Scientist: The target is an acyl-CoA thioesterase from Acidisoma. Its sequence: MEPEYDPTLRETYRVWGREQVRYSDTDAQGHVNNVSYAAYLETGRTTLAQACGLPIGLHNGKHTVLARVEIDYRAEVHWPASLDLGSAVVKIGRSSVTVIQAIFHGDRCVAMGREVMVMVETATGQSTLIPDDVREKLLTIAGVAGLAKS
The starting minibinder: GRKRKRATPQARDENGRVQKELIQTVDLSQPDAEEILEEAIEEFKEENPDLEIYIEEEEIEEN

The two are predicted to dock like this:
């Protein structure tokens, strides 16, 4: 069961990354485009994955795929800007991990994400169980407050 | 290679700007794959009743 949390608060998030907005990330009006927000969210997810031992790229015949991505674009950002990328785990299944994310510009939440990542065998594309050591790291390093110790 | 299907509904404001986006991928070898996609799209529409909904779907082969 997923614990209660407020996704707009910085304290909800456990793993932090940073992005410096590039001028090329903006459209003709100087607004960061949606593709760039998705890329910043990816930076946050890969930071979490590295911290917890989820395979990024090819690693012992396994990798992690995105089964579902939800993005809420909340506010515009203009170049130049520095962004903080918060990520946290809200659910751990047998082969899947549900992550919430937020992008902050200062104290302002400018975008939110919710993703389901699935660990798969690279050769077959089939889901595979998350190892116990990775599961423990997901809980202890990245789990939101109240995520159950099972 | 397994065949997958992806739906990408977007909720846009009156200026065409995307406010919310869902990307749902399903494995077409599973018997409930199409139902999962339909439910995800309907939930997305229900969550965004005041926005215009644009949906793209594509089949993907993965090797």
Every structure and binding verdict we discuss is computed, not measured. First mutant: R2H, Q19K and K20R together. Position 2 is in a loop, 19 and 20 in the binder's second strand. Is it a weaker or stronger partner for the target?

Colleague: Stronger, by prediction, so all three substitutions carry forward. Binder R2 only brushes target Q126, whereas H2 hydrogen-bonds to the backbone of T124. Q19 pairs backbone to backbone with target Y73, and K19 keeps that. K20 rests against target D72; R20 lies loosely near I71, D72 and Y73. Both carry a positive charge, which plausibly suits D72. The three changes came together, so none can be credited alone.

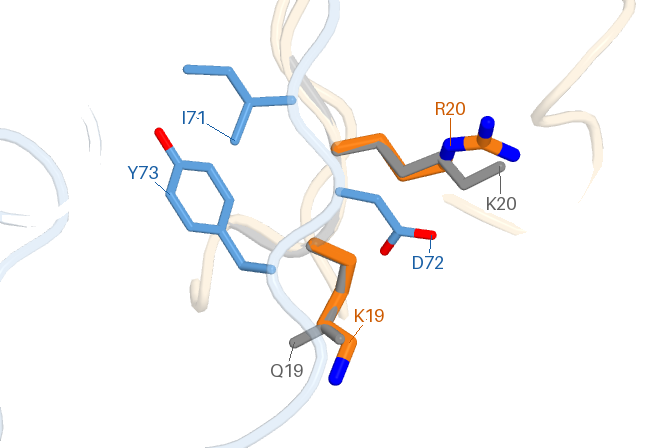
K20R and Q19K beside target residues I71, D72 and Y73, with the old side chains gray, the new ones orange and the target's residues blue. The close-ups each come from a single predicted structure, whose polar contacts are dashed; the discussion ignores those that don't recur across predictions.

Scientist: Next, E21M with I23S, both in that same strand. Would they strengthen the predicted grip?

Colleague: No, the predicted grip weakens drastically, and the incumbent stays. In it, E21 pairs with the backbone of target I71 and its side chain hydrogen-bonds to Y73, while I23 pairs with V69 and lies against it. For the mutant, the model finds no placement it can trust. Likely both losses matter: methionine has no acid group to offer Y73, and serine is small and polar next to V69.

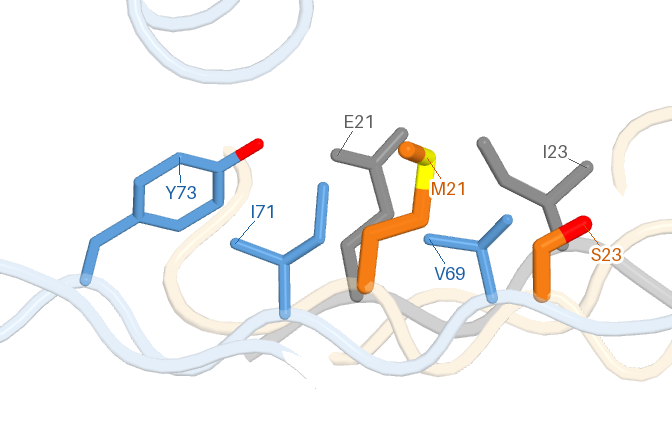
E21M and I23S near target residues V69, I71 and Y73, with the variant laid onto the earlier design's pose.

Scientist: Now P9V in the first strand and S29D in a loop. True or false: predicted binding changes very little?

Colleague: False; it improves, and both substitutions are kept. The contacts don't say why. Neither position touches the target steadily, before or after. Elsewhere, I23 loses its packing against V69, and binder E47 ends up near target E70, a like charge. Neither shift looks helpful.

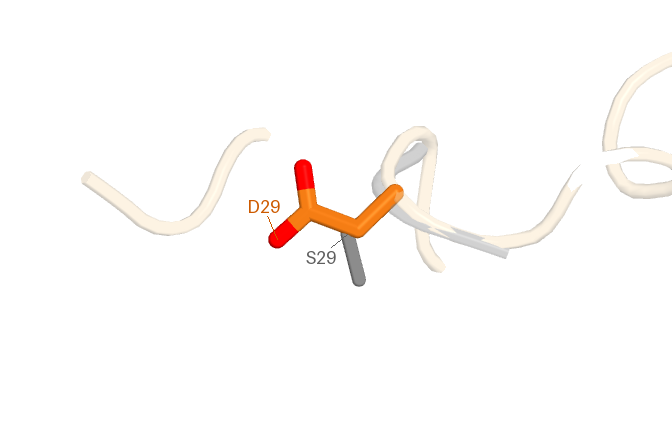
S29D on the binder, with no target residue close enough to be drawn.

Scientist: R4Y, A11G and L37I: the first two in strand 1, the third in the helix. In the model, do they tighten or loosen the complex?

Colleague: They tighten it, so all three join the incumbent. R4 only grazes target G125, but Y4 settles against V65. An aromatic ring probably suits that greasy valine better than a charged arginine does. Positions 11 and 37 have no steady contact in either version, so the contacts point to Y4, though nothing here isolates it.

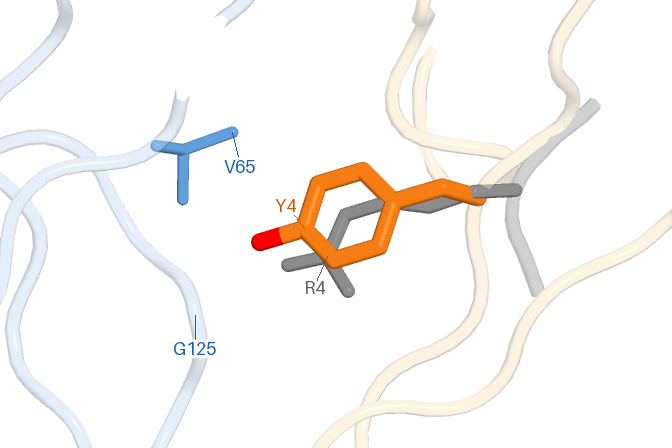
R4Y near target residues V65 and G125.

Scientist: Could you check whether Q10I, in strand 1, with D29S, in the loop, gives a stronger partner than the incumbent?

Colleague: No, a roughly equivalent one by prediction, so the incumbent stays and keeps Q10 and D29. Q10 has a marginal contact with target N34, and D29 one with Q126. Both vanish in the mutant. Contacts that slight probably contribute little.

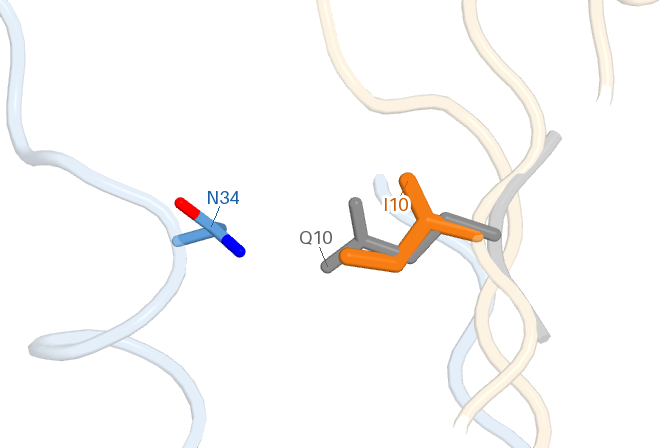
Q10I near target residue N34.

Scientist: Describe the change in predicted affinity for Q10E, R20P and I23E.

Colleague: It falls steeply, and the incumbent is unchanged. There, R20 lies against D72 and I23 pairs with the V69 backbone. With the three substitutions, the model no longer gives a dependable pose. Proline generally fits poorly inside a strand, which may be part of it, but the trial can't separate it from the two new acids.

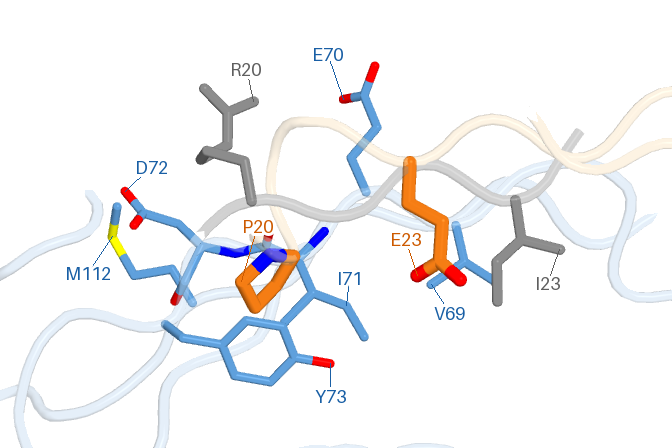
I23E and R20P near target residues V69, E70, I71, D72, Y73 and M112, with the variant laid onto the earlier design's pose.

Scientist: V18I, in the loop leading into strand 2, with K19H at its start. Weaker or stronger?

Colleague: Much weaker, it appears, so neither is adopted. V18 nestles against target N34 and Y73, and K19 pairs with the Y73 backbone. The mutant has no reliable pose, so its contacts can't be read. Isoleucine is only slightly larger than valine, and chemistry alone doesn't settle which change does the harm.

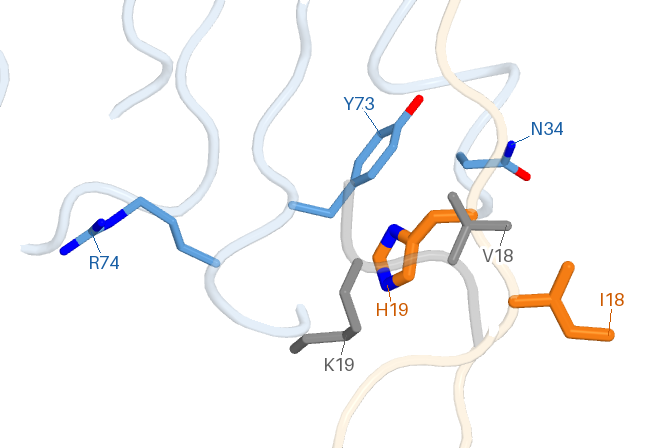
V18I and K19H near target residues N34, Y73 and R74, with the variant laid onto the earlier design's pose.

Scientist: Would K19L, L22Y and Q24W, all in strand 2, strengthen the grip?

Colleague: No, the model has it far weaker, and the incumbent holds. L19 keeps the backbone pairing with Y73. Y22 shifts from target R68 to E70. Q24 had side-chain hydrogen bonds to R68 and to the A67 backbone; W24 keeps only packing against R68. R20 even gains a salt bridge with D72, evidently not enough. Swapping a polar amide for a large aromatic may be costly here, though three changes are mixed.

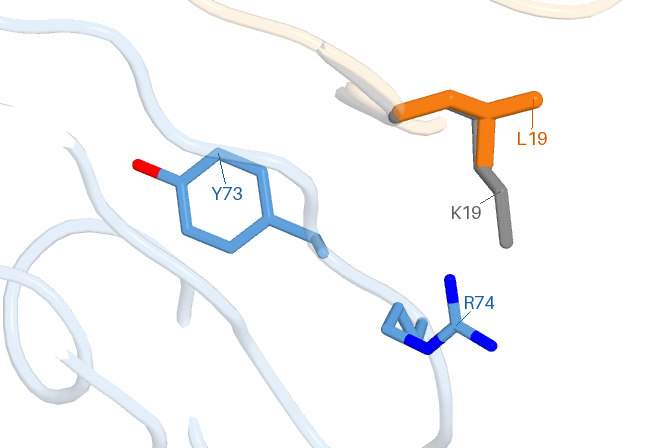
K19L near target residues Y73 and R74.

Scientist: True or false: Y4S, K19M and I23F together barely change predicted binding?

Colleague: False; it deteriorates, and the incumbent keeps its residues. S4 loses the contact with V65. M19 retains the backbone pairing with Y73. F23 retains its pairing with V69 and also packs against that side chain. So extra packing at 23 doesn't rescue the mutant. Serine is probably too small and polar to replace the tyrosine ring, but that remains an inference.

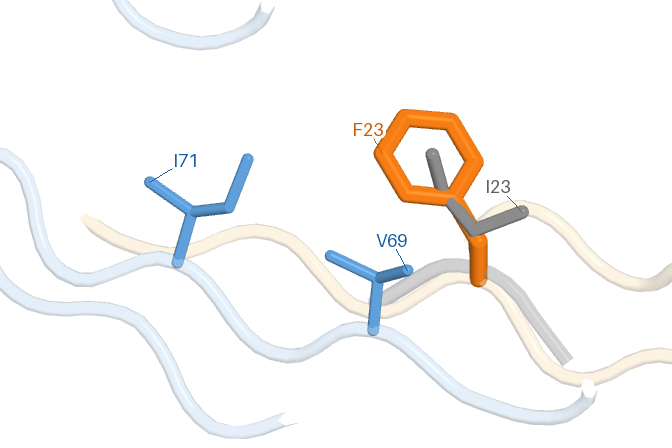
I23F near target residues V69 and I71.

Scientist: Does R17N, in the loop, with Q24F tighten or loosen the modelled complex?

Colleague: It loosens it greatly, so both are dropped. R17 forms salt bridges with target D27 and E76 and a hydrogen bond to H31; N17 has no steady contact. F24 still lies on R68 but loses Q24's hydrogen bonds. Y4 and T25 also lose their packing, on V65 and A67. Asparagine has no charge to offer those two acids, a likely part of the cost.

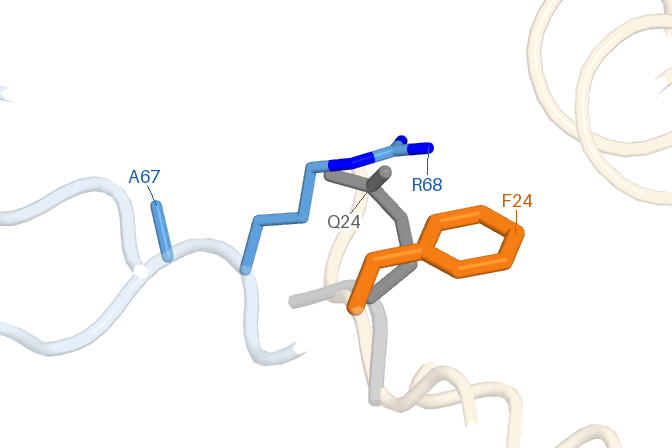
Q24F near target residues A67 and R68.

Scientist: Could you see whether E21D with L22A makes a stronger partner?

Colleague: No, a much weaker one by prediction, and the incumbent remains. D21 keeps everything E21 had, the backbone pairing with I71 and the hydrogen bond to Y73, and adds packing on Y73. L22 covers R68, while A22 makes only faint contact with V69 and E70. The contacts therefore point towards the smaller alanine, without proving it.

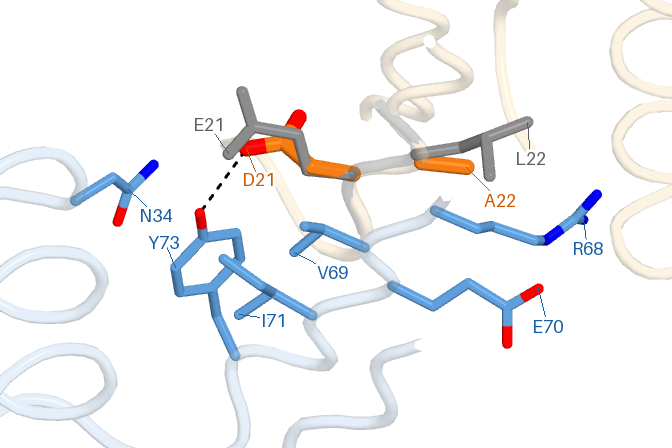
E21D and L22A near target residues N34, R68, V69, E70, I71 and Y73.

Scientist: And the change in predicted affinity for Q10M, K19H and L22A?

Colleague: It drops sharply; nothing is carried forward. The incumbent's Q10 has only its marginal contact with N34, K19 pairs with Y73 and L22 covers R68. The mutant has no trustworthy pose. Losing leucine's bulk over R68 may again contribute, but K19H is present too.

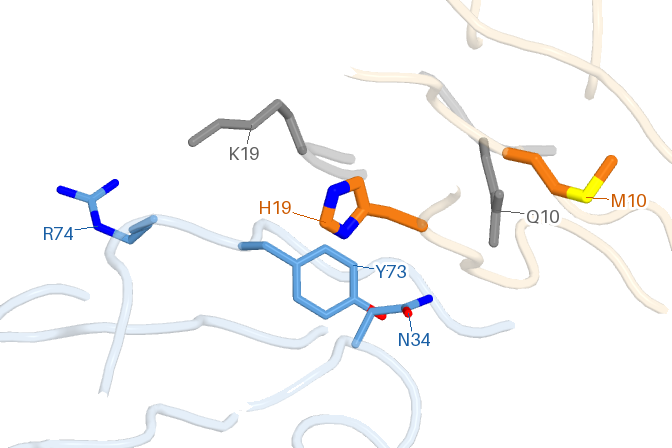
K19H and Q10M near target residues N34, Y73 and R74, with the variant laid onto the earlier design's pose.

Scientist: H2L in the loop, with D27P at the end of strand 2. Weaker or stronger?

Colleague: Stronger, it appears, and both substitutions are kept. L2 still packs against T124 and G125 but gives up H2's hydrogen bond to the T124 backbone. Binder D27 only skims G125, and P27 has no steady contact. On paper contacts are lost, so they don't explain the gain.

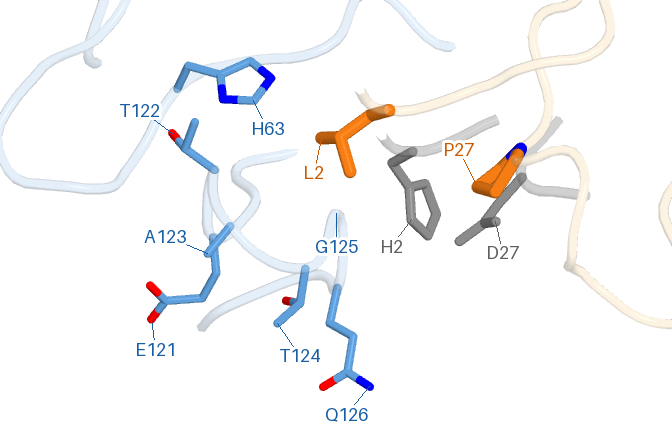
H2L and D27P near target residues H63, E121, T122, A123, T124, G125 and Q126.

Scientist: Would K19Y and T25W, both in strand 2, improve the grip?

Colleague: No, it becomes far weaker in the model, so the incumbent stands. K19 now pairs with Y73 and also uses its side chain to hydrogen-bond to that residue's backbone; Y19 keeps only the pairing. T25 pairs with A67 and packs on it. W25 keeps that pairing and spreads over L66, A67, R68 and V69. Meanwhile L2 loses T124 and Y4 loses V65. The bulky tryptophan may be disturbing its surroundings.

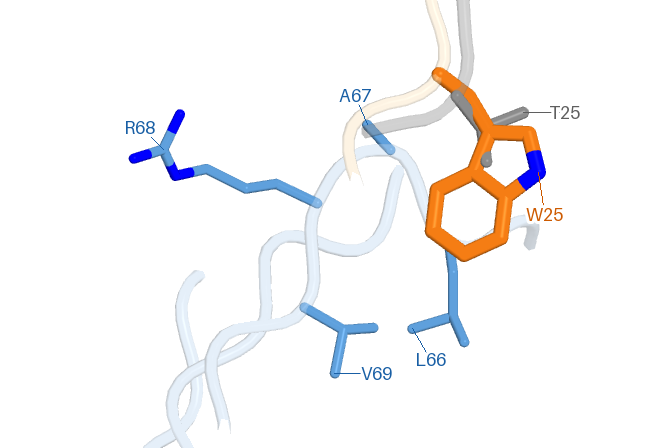
T25W near target residues L66, A67, R68 and V69.

Scientist: True or false: L2V, K19F and I23W leave predicted binding about the same?

Colleague: False; it deteriorates, and none is adopted. V2 keeps the contacts with T124 and G125. F19 loses lysine's side-chain hydrogen bond but not the backbone pairing. W23 stays paired with V69 and reaches A38 and L66, and E21 gains packing on Y73, yet Q24 loses its packing on R68. Phenylalanine's lack of a polar group at 19 may hurt.

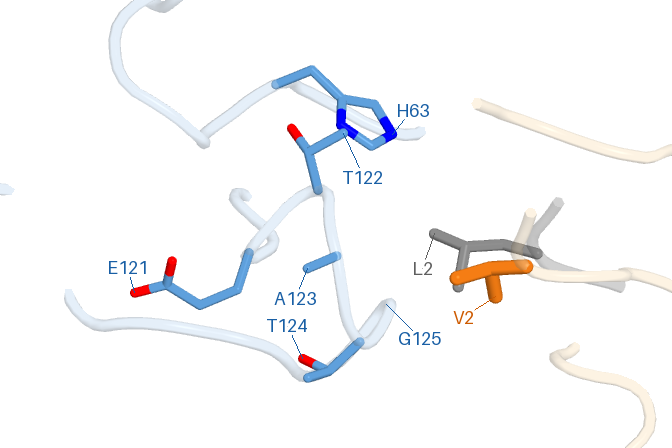
L2V near target residues H63, E121, T122, A123, T124 and G125.

Scientist: Last, V18Y, K19D and T25F. Does the complex tighten or loosen?

Colleague: It loosens greatly in the model, and the incumbent stays. Y18 touches N34 as well as Y73, and F25 adds L66 to A67 while keeping its pairing. D19 keeps the backbone pairing but loses lysine's side-chain bond, and Y4 again loses V65. Added aromatic surface evidently doesn't compensate, perhaps because its bulk crowds the neighbours.

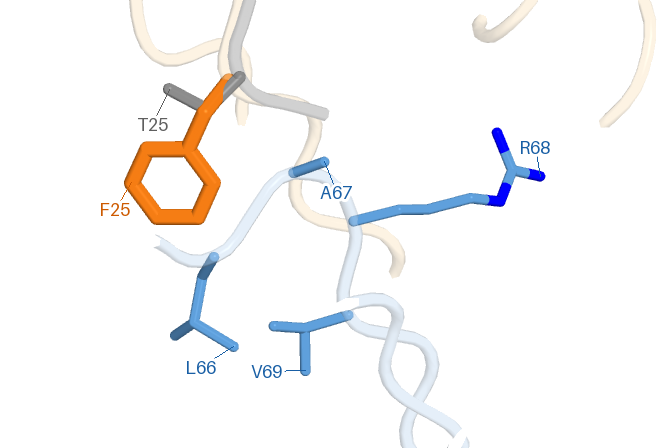
T25F near target residues L66, A67, R68 and V69.

Scientist: So which design finishes best?

Colleague: The one from H2L with D27P, predicted to bind far better than the start. It carries L2, Y4, V9, G11, K19, R20, P27, D29 and I37: GLKYKRATVQGRDENGRVKRELIQTVPLDQPDAEEIIEEAIEEFKEENPDLEIYIEEEEIEEN

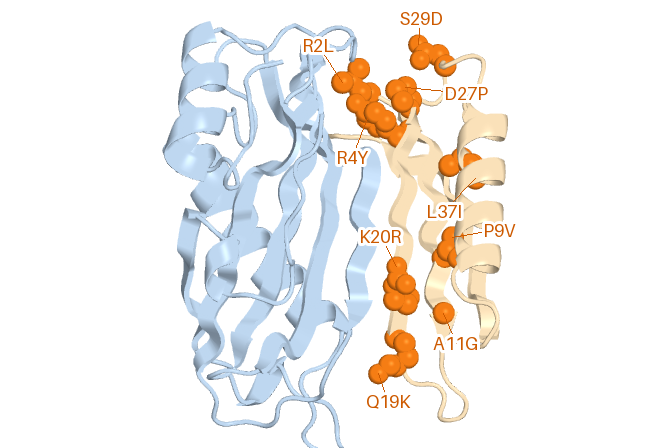
The whole final complex, with the target pale blue, the binder pale orange and the side chains that differ from the start shown as orange spheres.

Scientist: What does this target want from a binder?

Colleague: The predictions favor a strand laid along the target's A67 to Y73 stretch, with binder positions 19, 21, 23 and 25 pairing backbone to backbone. That pairing is not sufficient: several much weaker mutants keep it.

Side chains matter too. The predictions favor R17 facing the acid E76, a positive charge at 20 near D72, E21 for Y73, L22 over R68, and Q24 for its hydrogen bonds to R68 and the A67 backbone. They favor compact V18, I23 and T25; larger replacements there add contacts in several mutants, yet every such mutant is predicted to be weaker. K19 is best kept, since H, L, M, Y, F and D all appear only in weaker mutants. At the edge, Y4 against V65 and L2 by T124 and G125 look favorable.

So avoid proline or acid within the strand's core, small residues at 22, and aromatics at 23, 24 and 25. Hold all this with some doubt, because every mutant combined substitutions and none isolates a single position.